The target is a DUF4145 domain-containing protein from Bradyrhizobium.

Target sequence: MEKIERDRRDARAYRELESDLRDVVNMGRIAANLAHDADGEPPLCEKRNLALFAVYHLLEMLQCFEMKYEDDGWHVSQEAS

Starting binder: DYKVLAELLAVLAKVVYDYGISLAGANPTDKDKKIISDFKKQVDEIAKEGEEAGDDDEKQDKVIKKYIKAIIDFFKKILKEVFS

All structures and binding outcomes here are predictions from a modeled interface, not measurements.

## Mutant 1

The starting binder, as the first parent, received Val15→Thr + Leu79→Phe. Val15, in its first helix, had touched target Gly28 and Arg29, and Leu79, in its third, target Val55 and Tyr56. Predicted binding was unchanged, so the parent stayed. Both replacements kept the same partners, suggesting tolerance for a hydroxyl at 15 and a ring at 79.

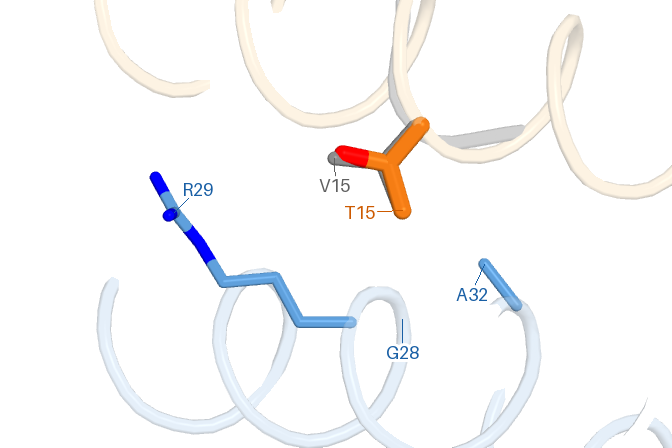
Val15→Thr, with the old side chain gray, the new one orange, and target Gly28, Arg29 and Ala32 blue. Each close-up shows one of several predicted models, with close polar atoms joined by dashes; the description keeps to bonds found in a majority of the models.

## Mutant 2

Phe75→Arg + Phe83→Asp replaced two third-helix rings, the first lying against target Val55, Leu58 and Leu59, the second against Arg48 and Leu52. The mutant came out behind in the prediction. Arg75 retained only Val55, Asp83 had no stable contact, and binder Tyr19 lost its hydrogen bond to the backbone of target Ala51. Charges probably suited this largely nonpolar stretch poorly.

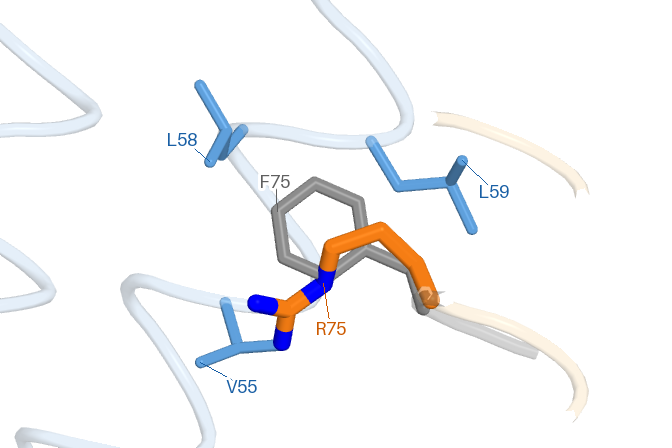
Phe75→Arg beside target Val55, Leu58 and Leu59.

## Mutant 3

Asp1→Ser altered the binder's N-terminus, which had rested on target Tyr14 and made a backbone hydrogen bond to it. Predicted binding improved, and this became the parent. Ser1 kept the bond but not the packing. The contacts did not explain the gain, though shedding a negative charge may have helped.

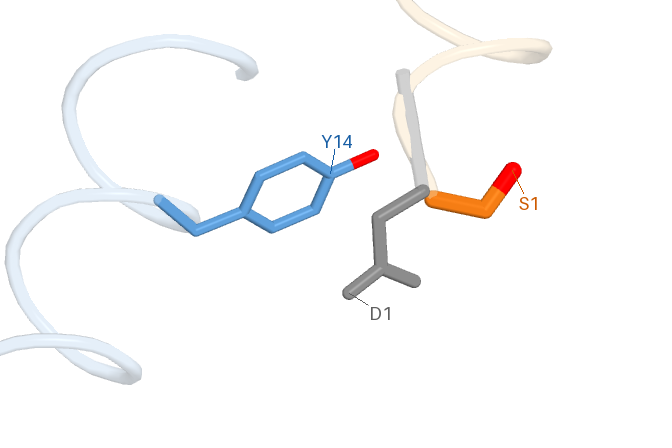
Asp1→Ser next to target Tyr14.

## Mutant 4

In Val15→Asp + Phe75→Leu, the outgoing valine had touched target Gly28 and Arg29, and the phenylalanine Val55, Leu58 and Leu59. The pair was computed to be favorable and was carried forward. Asp15 formed a salt bridge with Arg29, while Leu75 kept the ring's partners. Binder Leu8 and Val11 also reached target Val25, and binder Leu12 reached Leu58. Charge pairing, closer seating around the smaller leucine, or both could have been responsible.

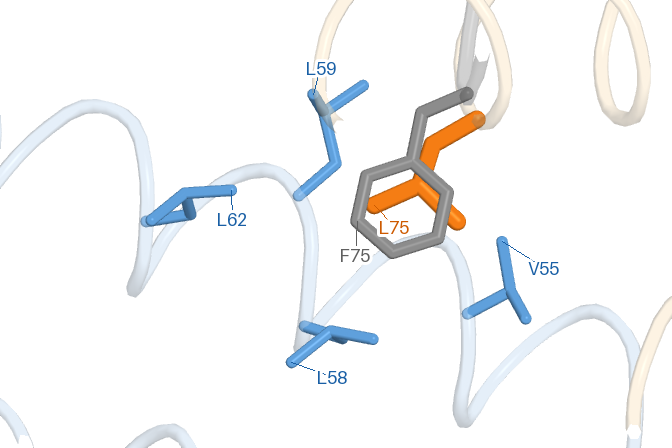
Phe75→Leu among target Val55, Leu58, Leu59 and Leu62.

## Mutant 5

Leu8→Val + Tyr19→Phe changed the first helix. Leu8 had contacted target Leu21, Arg22 and Val25; Tyr19 had lain against Ala31, Ala32, Ala35 and Val55 while bonding to the Ala51 backbone. Predicted binding was reduced. Val8 lost Arg22, and Phe19 lost Ala35 and the hydrogen bond while gaining target Leu58. Valine's shorter reach may have mattered, but the swaps were not tested separately.

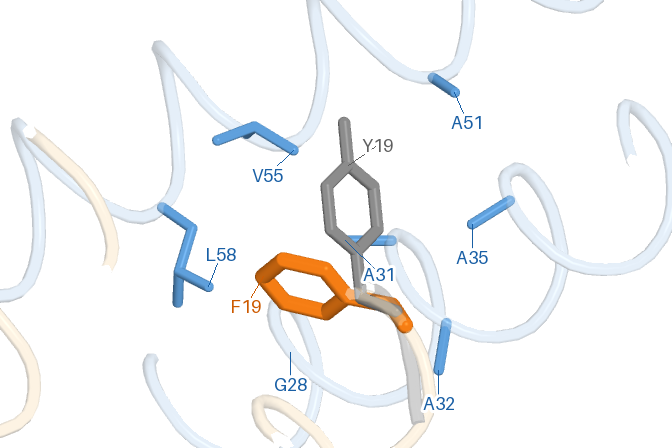
Tyr19→Phe near target Ala31, Ala32, Ala51, Val55 and Leu58.

## Mutant 6

Before Ser22→Asn + Phe83→Val, the first-helix serine had touched target Ala35, and the phenylalanine had only grazed Arg48. The mutant drew level in the prediction and was not kept. Asn22 added target His36, while Val83 found no lasting partner, so little seemed at stake in this exchange of peripheral contacts.

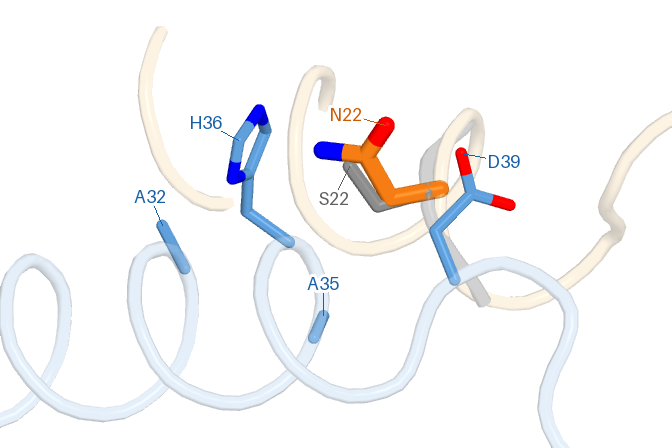
Ser22→Asn with target Ala32, Ala35, His36 and Asp39.

## Mutant 7

Asp61→Phe + Ile68→Met fell in the third helix. Asp61 had hydrogen-bonded to target Tyr69 and touched Trp74, and Ile68 had met Phe65 and Glu66. The swaps were predicted to impair binding. Both new residues touched Tyr69, with Phe61 making a backbone hydrogen bond, but binder Leu8 lost target Val25 and binder Leu23 lost Arg48. These distant losses hinted at a shift in how the binder sat.

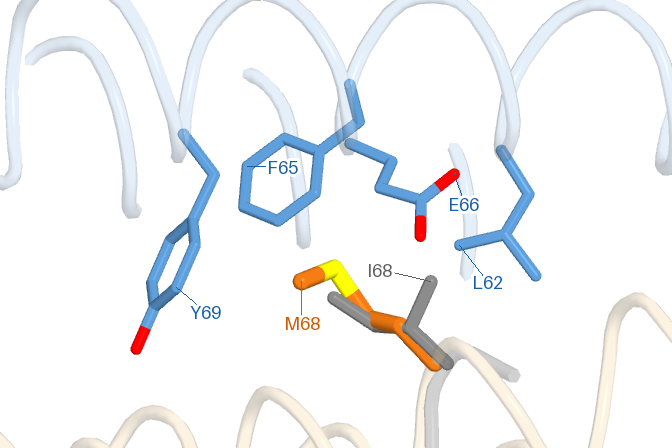
Ile68→Met against target Leu62, Phe65, Glu66 and Tyr69.

## Mutant 8

Ser1→Thr + Leu5→Phe replaced the serine bonded to target Tyr14 and a first-helix leucine set against Tyr14, Glu18 and Leu21. By the model, this mutant was less likely to bind. Thr1 preserved the backbone bond, and Phe5 added target Leu17 and Tyr69. The ring may have crowded the site despite touching more of it, although threonine's part was unresolved.

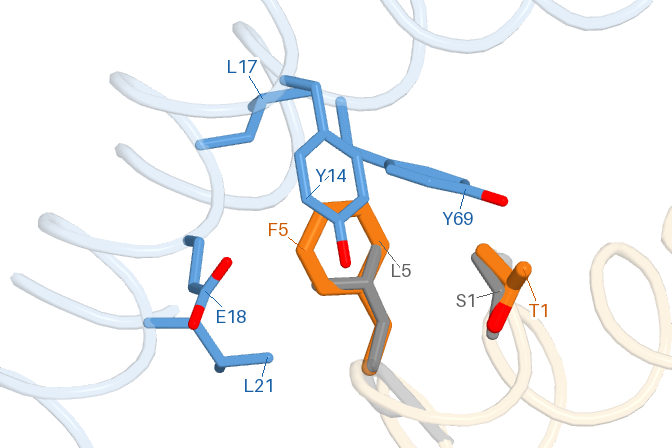
Ser1→Thr + Leu5→Phe with target Tyr14, Leu17, Glu18, Leu21 and Tyr69.

## Mutant 9

Asp15→Tyr + Glu58→Phe exchanged the salt-bridge partner of target Arg29 and a third-helix residue touching target Trp74. Predicted binding held steady, and the parent remained. Tyr15 spread over target Val25, Gly28, Arg29 and Ala32, while Phe58 made no consistent contact. Broader packing possibly made up for the salt bridge.

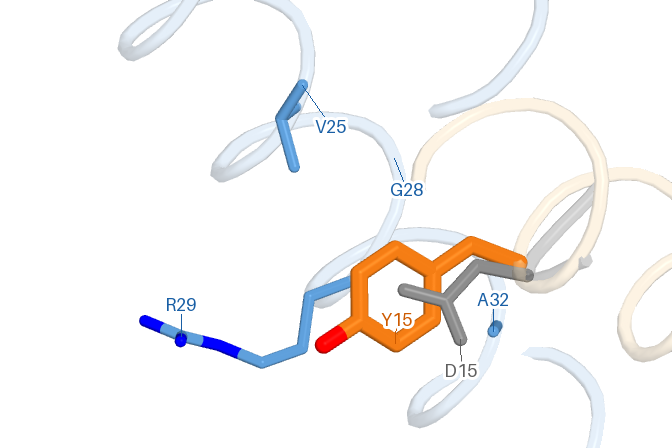
Asp15→Tyr across target Val25, Gly28, Arg29 and Ala32.

## Mutant 10

Leu5→Arg + Leu8→Asn replaced leucines that together had covered target Tyr14, Glu18, Leu21, Arg22 and Val25. The mutant came out far behind in the prediction. The binder adopted a different pose, with Arg5 on target Asp10 and Tyr14 and Asn8 lacking a steady partner. Nonpolar packing around Leu21 had probably anchored the first helix.

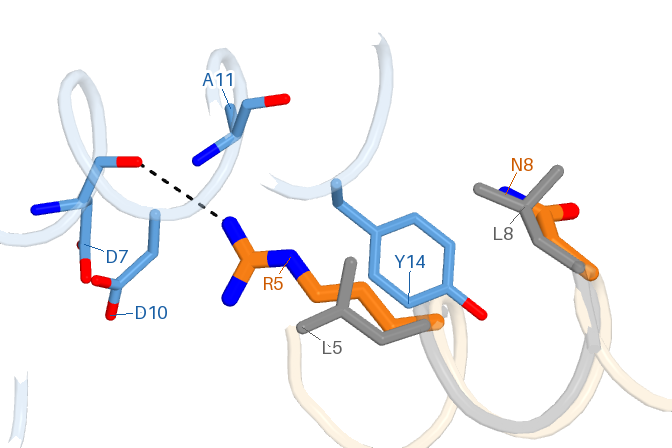
Leu5→Arg + Leu8→Asn near target Asp10 and Tyr14, with the old binder overlaid on the new pose.

## Mutant 11

Phe83→Tyr + Ser84→Phe altered the C-terminus, where Phe83 had brushed target Arg48 and Ser84 had no regular contact. The pair was computed to be neutral and was set aside. Tyr83 skimmed target Arg48 and Leu52, Phe84 reached Tyr56, and binder Leu23 stopped packing against Arg48. Extra aromatic bulk here apparently offered no net benefit.

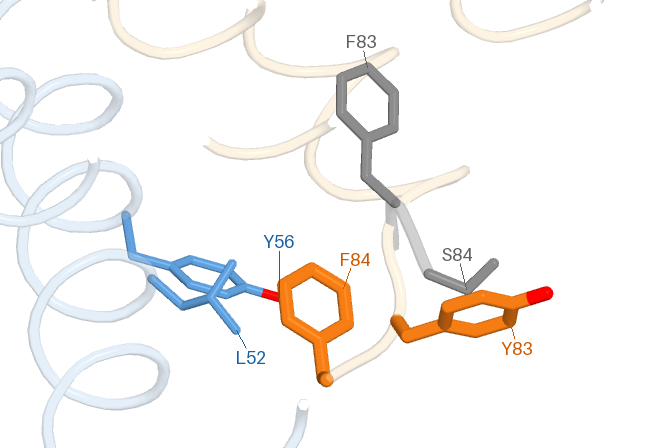
Phe83→Tyr + Ser84→Phe by target Leu52 and Tyr56, with the old binder overlaid on the new pose.

## Mutant 12

Next came Tyr19→Ile + Phe83→Val. Tyr19 had contacted target Ala31, Ala32, Ala35 and Val55 and bonded to the Ala51 backbone; Phe83 had just reached Arg48. The mutant came out ahead in the prediction and became the parent. Ile19 kept Ala31, Ala32 and Val55, and Val83 settled on target Leu52 and Tyr56. The Ala51 bond disappeared, as did the one from binder Leu23 to Arg48. Compact nonpolar side chains perhaps fitted better. Val83 had made no stable contact in mutant 6, so its packing may have depended on Ile19.

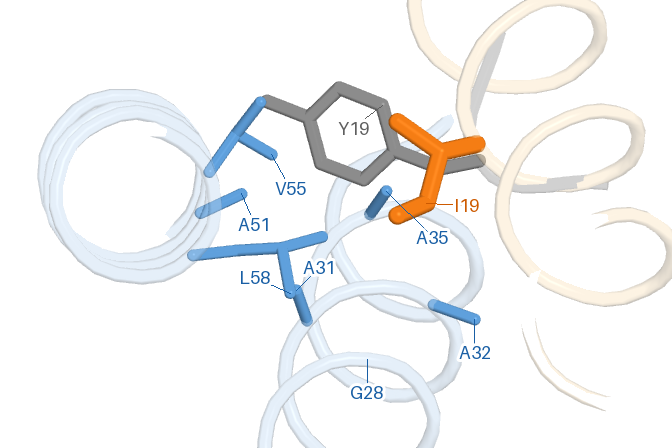
Tyr19→Ile facing target Ala31, Ala32, Ala35, Ala51 and Val55.

## Mutant 13

Asp61→Met + Ile72→Tyr replaced the aspartate bonded to target Tyr69 and a third-helix isoleucine spanning Leu59, Leu62, Gln63 and Glu66. Predicted binding was unchanged, and neither swap was retained. Met61 made a backbone hydrogen bond to Tyr69, and Tyr72 lost Glu66. A new salt bridge from binder Lys65 to target Glu70 may have offset packing lost elsewhere.

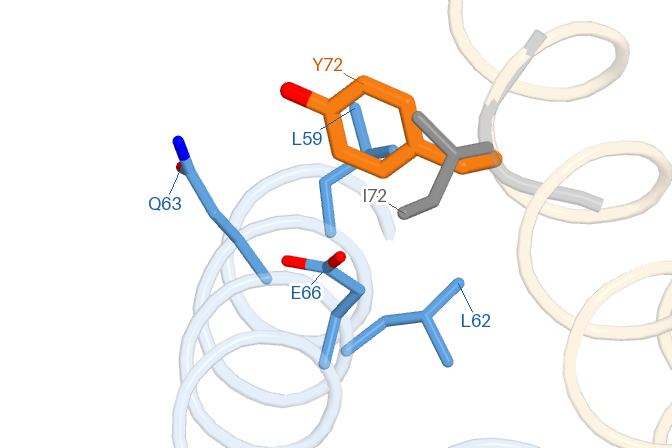
Ile72→Tyr alongside target Leu59, Leu62, Gln63 and Glu66.

## Mutant 14

In Leu9→Tyr + Ile72→Val, the first-helix leucine had touched target Leu21, and the isoleucine Leu59, Leu62, Gln63 and Glu66. The prediction was a tie, leaving the parent in place. Tyr9 added target Leu62 and Phe65, whereas Val72 held only Leu59, and binder Leu12, Ile68 and Ile71 lost Leu62. The gains and losses plausibly canceled.

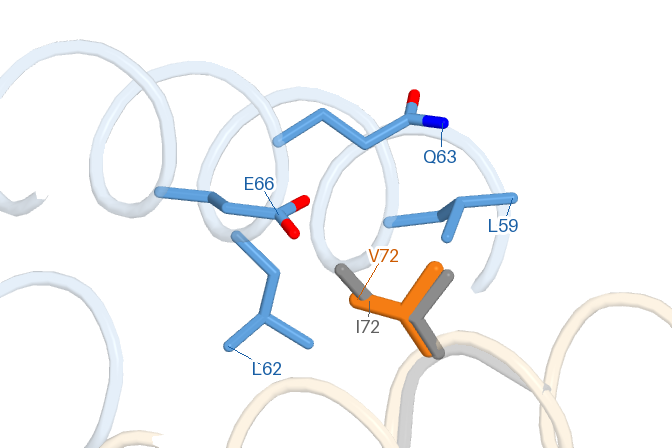
Ile72→Val beside target Leu59, Leu62, Gln63 and Glu66.

## Mutant 15

Tyr2→Gly + Leu79→Val shortened a first-helix residue lying on target Tyr14 and a third-helix residue on Val55 and Tyr56. By the model, the mutant was about as likely to bind as the parent, which stayed. Gly2 only grazed target Tyr14 and Trp74, while Val79 kept both partners. The Tyr2 ring appeared dispensable.

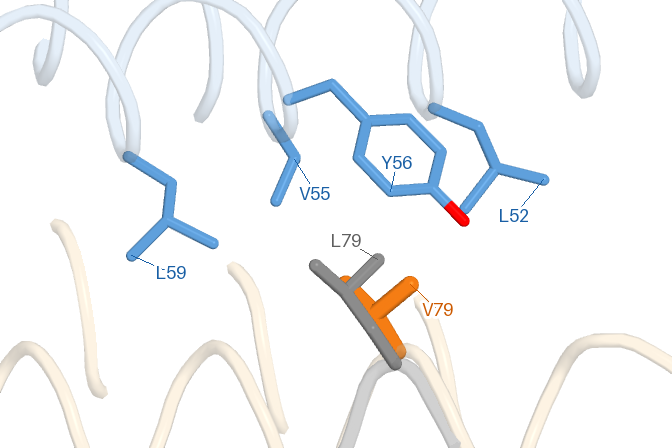
Leu79→Val among target Leu52, Val55, Tyr56 and Leu59.

## Mutant 16

Leu5→Ile moved the branch point of the side chain facing target Tyr14, Glu18 and Leu21. The swap was computed to be neutral and was not adopted. Ile5 retained those partners, suggesting that size and nonpolar character mattered more than branching.

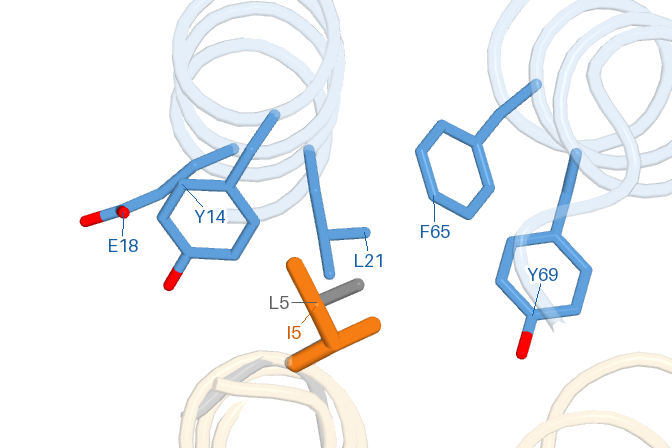
Leu5→Ile with target Tyr14, Glu18, Leu21, Phe65 and Tyr69.

## Mutant 17

Leu5→Ile + Ile71→Leu combined the same swap, opposite target Tyr14, Glu18 and Leu21, with one at a third-helix residue touching Leu62. Predicted binding stayed about the same, and the parent was kept. Both isomers preserved their contacts and seemed interchangeable with the originals.

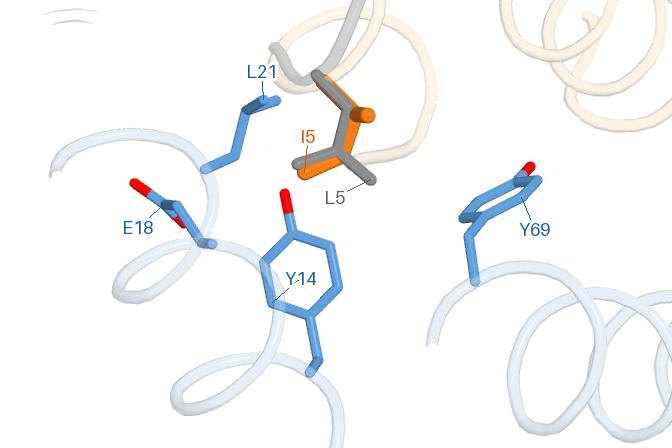
Leu5→Ile near target Tyr14, Glu18, Leu21 and Tyr69.

## Final design and what the predictions favor

Mutant 12 was the best design, far ahead of the start in predicted binding. It carried Asp1→Ser + Val15→Asp + Tyr19→Ile + Phe75→Leu + Phe83→Val.

Final binder: SYKVLAELLAVLAKDVYDIGISLAGANPTDKDKKIISDFKKQVDEIAKEGEEAGDDDEKQDKVIKKYIKAIIDFLKKILKEVVS

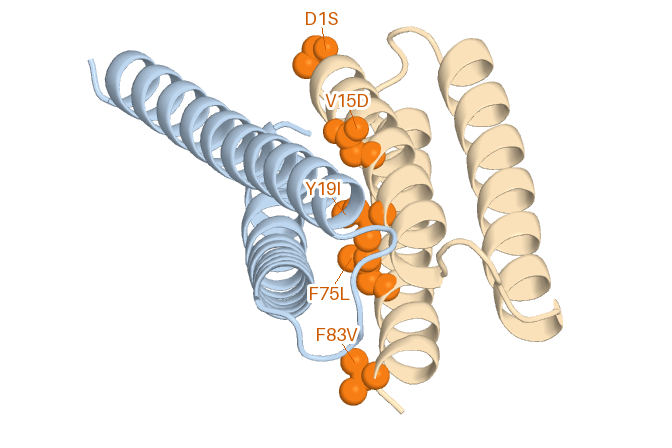
The final complex, with the target pale blue, the binder pale orange, and side chains that differ from the start as orange spheres.

The predictions favor two helices presenting a mostly aliphatic face. On the first, binder Leu5 (or isoleucine), Leu8, Leu9 and Leu12 cover the patch around target Leu21 and Val25, and Ile19 meets Ala31, Ala32 and Val55. On the third, binder Ile68, Ile71, Ile72, Leu75, Leu79 and Val83 follow the target strip from Phe65 to Leu52, with latitude in size at 72 and 79.

Polar binder residues fit where they have partners: Ser1 by target Tyr14, Asp61 by Tyr69 and Asp15 by Arg29, although neither aspartate appeared essential. Judging from paired swaps, the model disfavors polar or charged replacements at 5 and 8 most of all, and also charges at 75 and 83. Mutants with phenylalanine at 5, valine at 8 or methionine at 68 also fell behind, and added contacts alone did not ensure better predicted binding.